# Nanobody replacements against a rhodanese-related sulfurtransferase

The target is a rhodanese-related sulfurtransferase from an unclassified Bradyrhizobium.

Target sequence: MPPVRSMTGRGPPTDEMPMRDQCEPLKALQEWYASQCDGRWEHHHGIKIGTLDNPGWTLQVDLSATGLAERPFREVKVQGDDDGDWCHCRVRGKIFEAFCGPGHLGDVISIFLAWAIAAAREVQH

Starting nanobody, numbered sequentially along the chain: EVQLVESGGGVVQPGRSLRLSCAASGFIFRAYYMHWVRQAPGKGLEWIGNIDIFGSTDYNPSLKSLVTISRDDSTNTLYLQMNSLRAEDTAIYYCAREEFLATPDEGDLDYWGKGTLVTVSS

Modelled complex:
Amino acid sequence: MPPVRSMTGRGPPTDEMPMRDQCEPLKALQEWYASQCDGRWEHHHGIKIGTLDNPGWTLQVDLSATGLAERPFREVKVQGDDDGDWCHCRVRGKIFEAFCGPGHLGDVISIFLAWAIAAAREVQH
Amino acid sequence: EVQLVESGGGVVQPGRSLRLSCAASGFIFRAYYMHWVRQAPGKGLEWIGNIDIFGSTDYNPSLKSLVTISRDDSTNTLYLQMNSLRAEDTAIYYCAREEFLATPDEGDLDYWGKGTLVTVSS
């Protein structure tokens, strides 16, 4: 897969960063996590991924001491045509919480990252 | 930067079908509701419909039987299929992104493409 590089300052990466890597939610979540690690945050906070009996997944991101802690998040509730095609994302307290059907962990990770990246661009000046 | 680039427009005969594409870059495409909007000459903007992150669509009732919106998250591409085109479908067709992952009823369209012209003419 060809890499897609960050464009300087105002746009997406240039072609050095693979298209697939930018579309791969787990890798992007790992990069976000690493960017929050400062020797202190990761000792008290973090990310939890679990499963639901429904079935489905949970994702919890502790926003404490991050740039997202006070950022508003509009609750997302989406239901597709199939019973397994659903997600619910919200911020409660300082925790980003997501719940989804069995095939949609990547989708809720992507929702978190889109929100987090939009926040970073707003603050950059 | 966020970019949306429409293509596939042109001159087409009445009764024919046409598929428009919108190439997206600079954002996490799969996480956003995406919309199609058109503007006929001398007219205001007309909403065509949207597609959510699971591929479920909602359409302007007046166009529902004539259009189909789809997305391919692996190529960051939004599509508009139009069937049985009429002269009144002549317009500039825009793709647009909904802001902040809001529901379709609550979000503004924050980024727009430059549009692609469709002319339906004998």
């Amino acid at each position: 897969m060809p890499p897609v590089r960050s464009m300087t300052g105002r746009g997406p990466p240039t072609d050095e960063m693979p298209m697939r890597d930018q579309c791969e939610p787990l890798k992007a979540l790992q990069e976000w996590y690493a960017s929050q690690c400062d020797g202190r945050w990761e000792h008290h906070h973090g990310i939890k991924i679990g499963t639901l009996d429904n079935p489905g997944w949970t994702l919890q991101v502790d926003l404490s001491a991050t740039g997202l802690a006070e950022r508003p998040f509009r609750e997302v509730k989406v239901q597709g045509d199939d019973d397994g095609d659903w997600c619910h994302c919200r911020v409660r307290g300082k925790i980003f919480e997501a719940f989804c059907g069995p095939g949609h962990l990547g989708d809720v990770i992507s929702i978190f990252l889109a929100w987090a990246i939009a926040a970073a661009r707003e603050v950059q000046h | 930067e966020v970019q949306l680039v429409e293509s596939g427009g042109g001159v087409v005969q009445p009764g024919r079908s046409l598929r428009l594409s919108c190439a997206a870059s600079g954002f996490i495409f799969r996480a956003y509701y995406m919309h199609w909007v058109r503007q006929a000459p001398g007219k205001g903007l007309e909403w065509i419909g949207n597609i959510d992150i699971f591929g479920s669509t909602d359409y302007n009732p007046s166009l529902k039987s004539l259009v189909t919106i789809s997305r391919d998250d692996s190529t960051n591409t939004l599509y508009l299929q139009m069937n049985s085109l009429r002269a009144e479908d002549t317009a500039i067709y825009y793709c647009a992104r909904e802001e902040f992952l809001a529901t379709p009823d609550e979000g503004d369209l924050d980024y727009w493409g430059k549009g692609t012209l469709v002319t339906v003419s004998s």

All structures and binding outcomes here are computed predictions, not measurements.

## Step 1: R30→L

In the starting nanobody, the first parent sequence, CDR1 residue R30 forms a salt bridge with target D107 and rests against S110. With leucine there, the design comes out far behind in the prediction. No reliable pose emerges, probably because leucine cannot pair with the acidic D107.

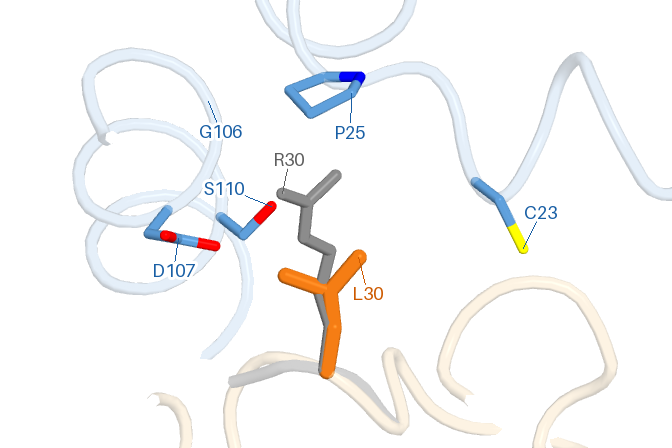
R30→L overlaid on the parent pose, with the old side chain gray, the new one orange and target C23, P25, G106, D107 and S110 blue. Each close-up shows one of several predicted models, with close polar atoms joined by dashes; the discussion ignores those that don't recur across predictions.

## Step 2: R30→A

Alanine replaces the same arginine, the partner of target D107 and S110. This variant also falls far behind in the prediction and cannot be placed with confidence. Since small and large neutral residues fare alike, the missing charge is the likely cause.

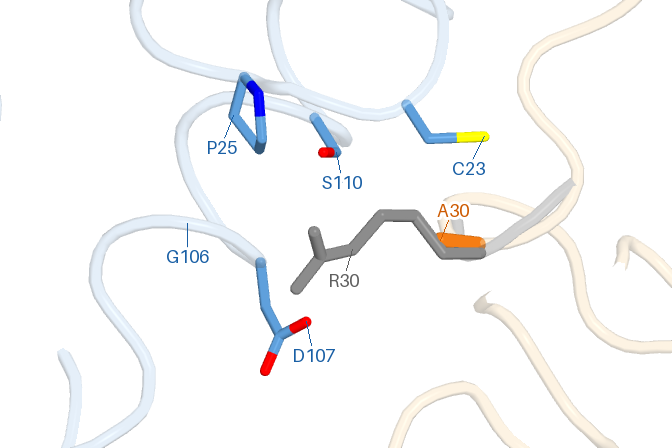
R30→A on the parent pose, with target C23, P25, G106, D107 and S110.

## Step 3: D52→W

D52 in the binder's CDR2 only grazes target V78. Tryptophan puts the design far ahead in the prediction, and it becomes the parent sequence.

W52 lies against target V76 and V78, strand residues whose hydrophobic side chains probably suit an aromatic ring better than a carboxylate. As the pose shifts, binder R30 gains contact with target G106, while binder G26 loses its backbone hydrogen bond to target R121.

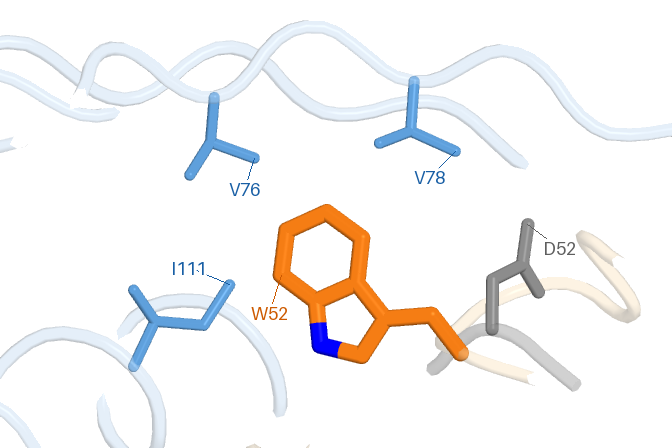
D52→W with target V76, V78 and I111.

## Step 4: I53→P

Binder I53 touches target V78 in the new parent sequence. The prediction places the proline variant far behind, without a dependable pose. Proline restricts the backbone and lacks an amide hydrogen, so it may distort the loop carrying W52 and F54.

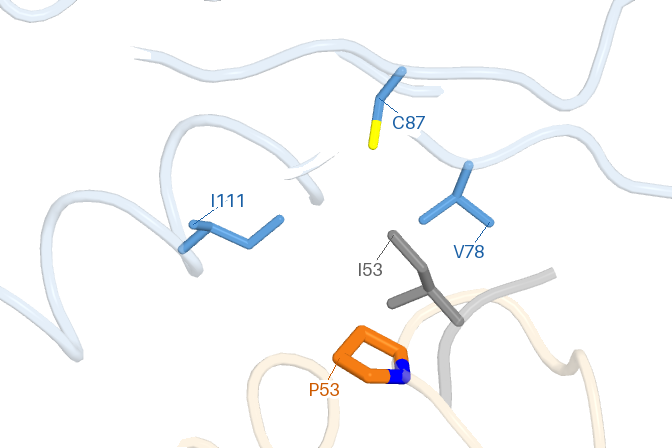
I53→P on the parent pose, with target V78, C87 and I111.

## Step 5: A31→T

The binder's A31 sits against target helix residues S110 and I111. Threonine comes out far behind in the prediction. The model finds no convincing complex, perhaps because a branched, polar side chain fits poorly so close to the helix.

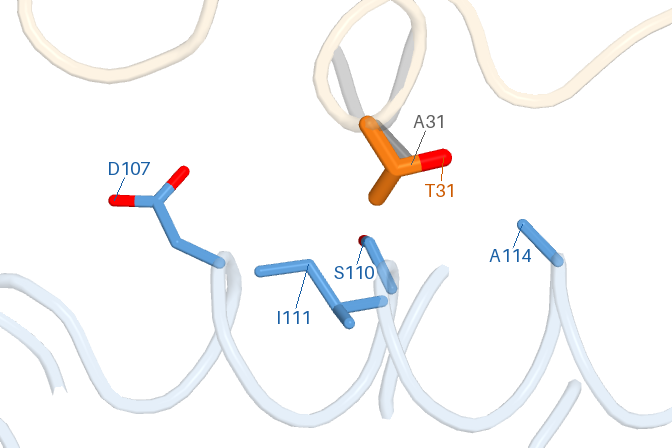
A31→T on the parent pose, with target D107, S110, I111 and A114.

## Step 6: Y33→F

This replacement removes the hydroxyl from binder Y33, which has no consistent target contact. The variant ends up behind in the prediction.

F33 makes no steady contact either, but the pose moves: binder F54 gains target D107, binder F100 gains target F73, and W52 loses target V76. These contacts do not clearly explain the setback.

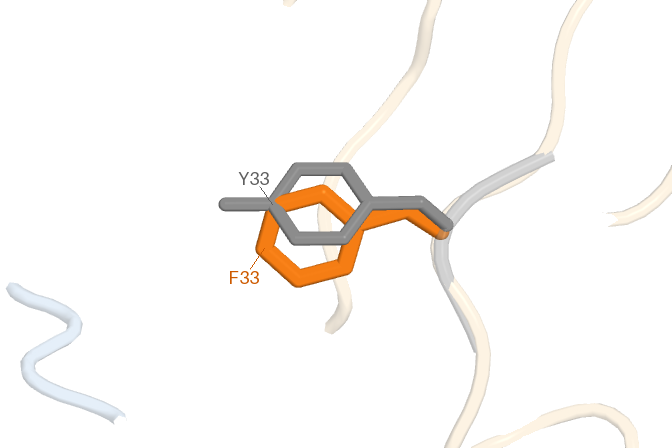
Y33→F, with the old binder laid onto the new pose and no target residue close enough to draw.

## Step 7: F54→R

F54 in CDR2 nestles among target V78, D85, W86, C87 and H104. Arginine leaves the design far behind in the prediction. No trustworthy pose remains, suggesting that this patch favors a hydrophobic ring over a positive charge, despite the acidic D85.

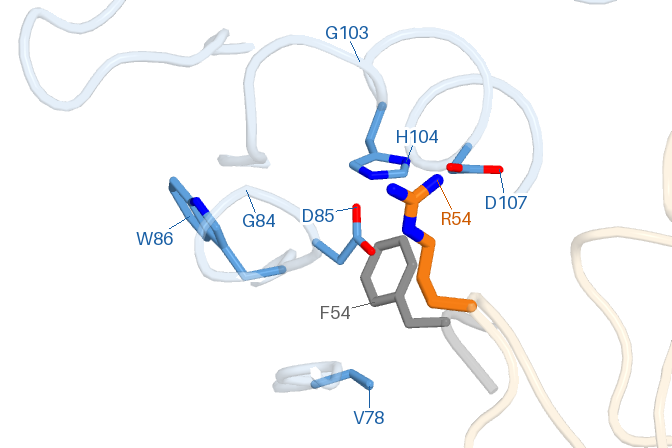
F54→R on the parent pose, with target V78, G84, D85, W86, G103, H104 and D107.

## Step 8: P104→L

P104 in CDR3 makes a backbone hydrogen bond to target R74. The leucine variant is about level with the parent sequence in the prediction and is not carried forward. In the shifted pose L104 only brushes R74, so neither the proline nor that particular bond seems essential.

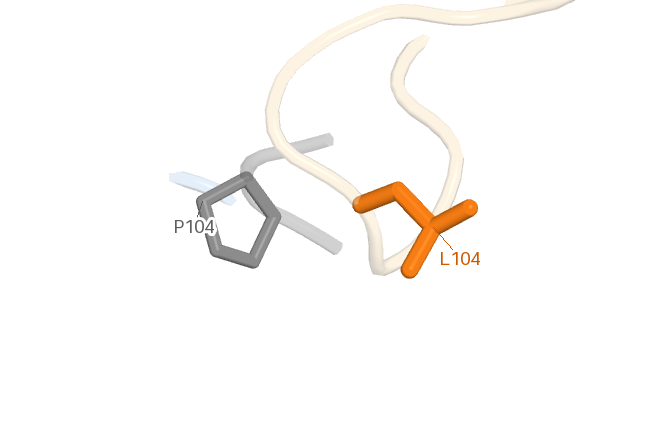
P104→L, with the old binder on the new pose and no target residue near enough to show.

## Step 9: R30→A

This replacement is now made with W52 present, where binder R30 touches target G106, D107 and S110 and keeps its salt bridge to D107. Alanine again comes out far behind in the prediction, with no reliable placement. The added CDR2 packing apparently cannot compensate for losing the arginine.

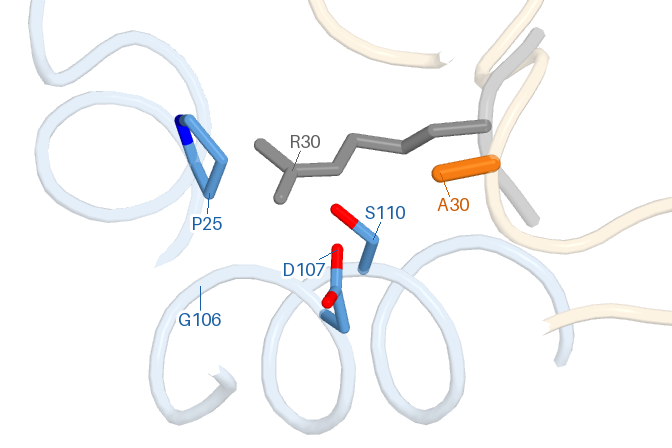
R30→A with target P25, G106, D107 and S110.

## Step 10: Y32→W

Binder Y32 leans on target A114. In the prediction, tryptophan falls behind the parent sequence. W32 still touches A114, but the pose changes and binder R30 loses its packing against target D107. The larger ring may push CDR1 out of its preferred position.

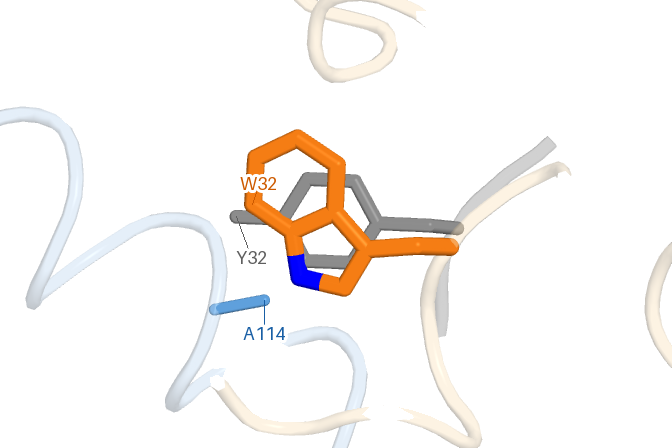
Y32→W with target A114.

## Step 11: T103→Y

T103 in CDR3 makes only glancing contact with target R74. Tyrosine comes out ahead in the prediction and joins W52 in the parent sequence.

Y103 lies along the target loop at P72, F73 and R74. The adjusted pose also brings binder L101 against target F73 and V76, and binder I28 against target I117. The broad ring probably helps by covering loop surface that threonine cannot reach.

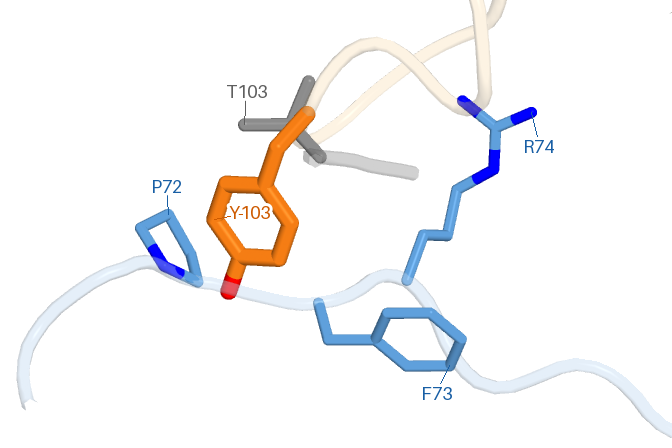
T103→Y with target P72, F73 and R74, the old binder laid onto the new pose.

## Step 12: H35→Q

Binder H35 has no lasting contact with the target. Replacing it with glutamine sets the design behind in the prediction. Q35 likewise lacks a steady partner, but the pose shifts and binder Y103 loses its packing against target R74. The effect may be indirect, with histidine helping to support CDR3.

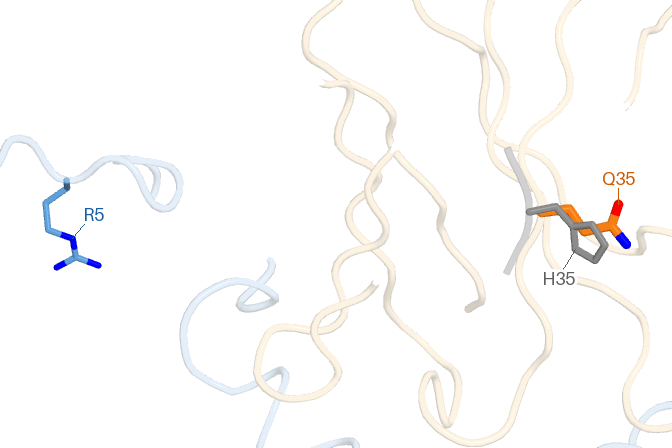
H35→Q with target R5.

## Step 13: E98→L

E98 in CDR3 just reaches target R74. The leucine variant lands far behind in the prediction.

L98 has no consistent target contact. Although binder A31 gains target I111 in the altered pose, binder A102 and D105 lose their backbone hydrogen bonds to target R74, and Y103 leaves target P72. The glutamate may hold CDR3 in shape or offset the charge of R74.

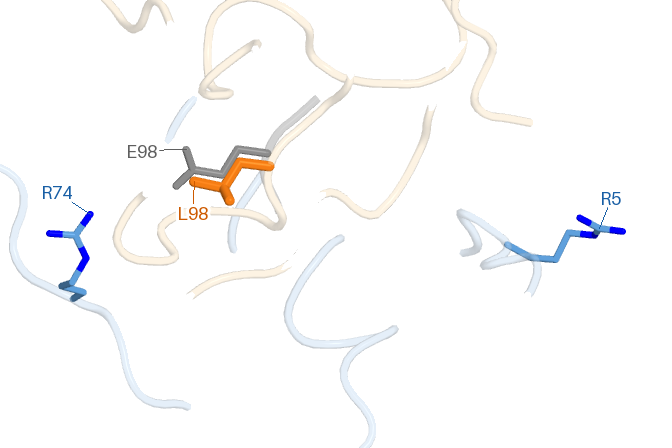
E98→L with target R5 and R74.

## Step 14: A31→W

Binder A31 now rests against target S110. With tryptophan, the design drops far behind in the prediction and has no credible pose. Together with the threonine result, this suggests little room beside the helix for more than a methyl group.

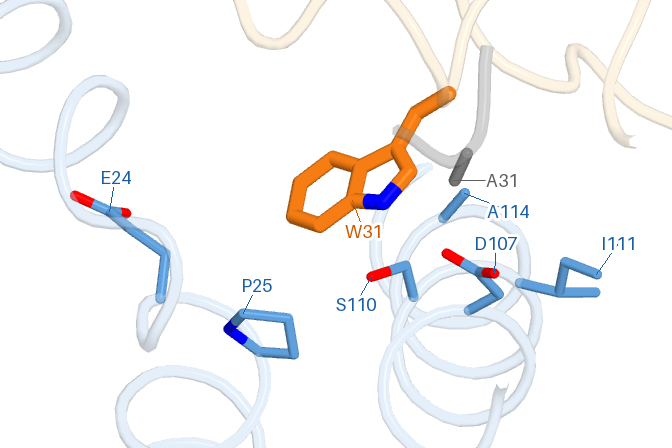
A31→W with target E24, P25, D107, S110, I111 and A114.

## Step 15: L101→G

L101 in CDR3 contacts target F73 and V76. The prediction puts glycine behind the parent sequence.

G101 merely skims target R74. The pose shifts, adding a hydrogen bond from binder D108 to target S6, but binder I28 loses target I117 and binder D105 loses its backbone bond to R74. Lost hydrophobic contact and a more flexible loop are both plausible causes.

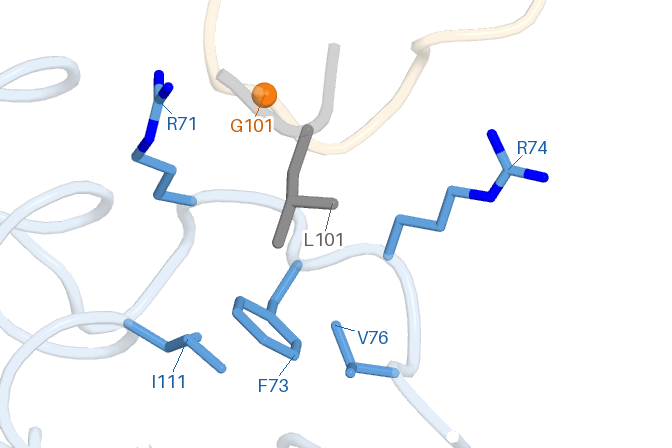
L101→G with target R71, F73, R74, V76 and I111.

## The design with D52→W and T103→Y

The best design in the series carries these replacements and comes out far ahead of the start in the prediction. Its interface is modelled with moderate confidence.

Final sequence: EVQLVESGGGVVQPGRSLRLSCAASGFIFRAYYMHWVRQAPGKGLEWIGNIWIFGSTDYNPSLKSLVTISRDDSTNTLYLQMNSLRAEDTAIYYCAREEFLAYPDEGDLDYWGKGTLVTVSS

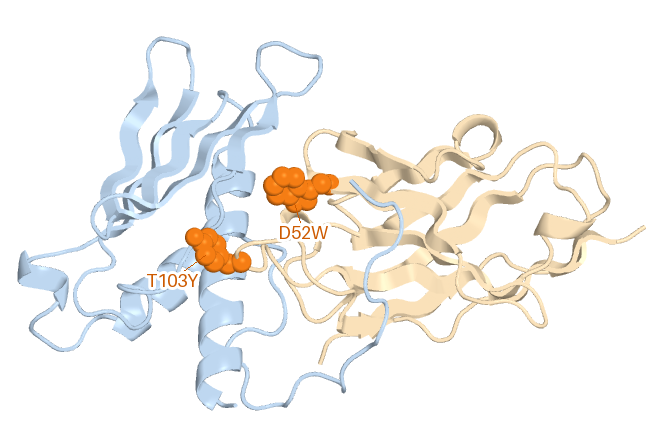
The whole final complex, with the target pale blue, the binder pale orange and the side chains from D52→W and T103→Y as orange spheres.

## What this target wants from a binder

Along the target helix from G106 to I117, the predictions favor arginine at binder position 30 to pair with target D107, and a small alanine at 31. Binder I28 and F100 add hydrophobic contact with this helix, though neither is varied. Also untested is binder R97, which sits near the like-charged target R121.

On the strand surface around target V76, V78 and W86, the favored CDR2 has aromatic W52 and F54 flanking I53. At target P72 to R74, the predictions favor aromatic Y103 and hydrophobic L101 in CDR3, with binder A102 and D105 making backbone hydrogen bonds to R74.

The predictions argue against leucine or alanine at binder position 30, added bulk at 31 or 32, proline at 53, aspartate at 52, arginine at 54 and glycine at 101. They also favor keeping binder Y33, H35 and especially E98, even though these make little or no direct contact with the target.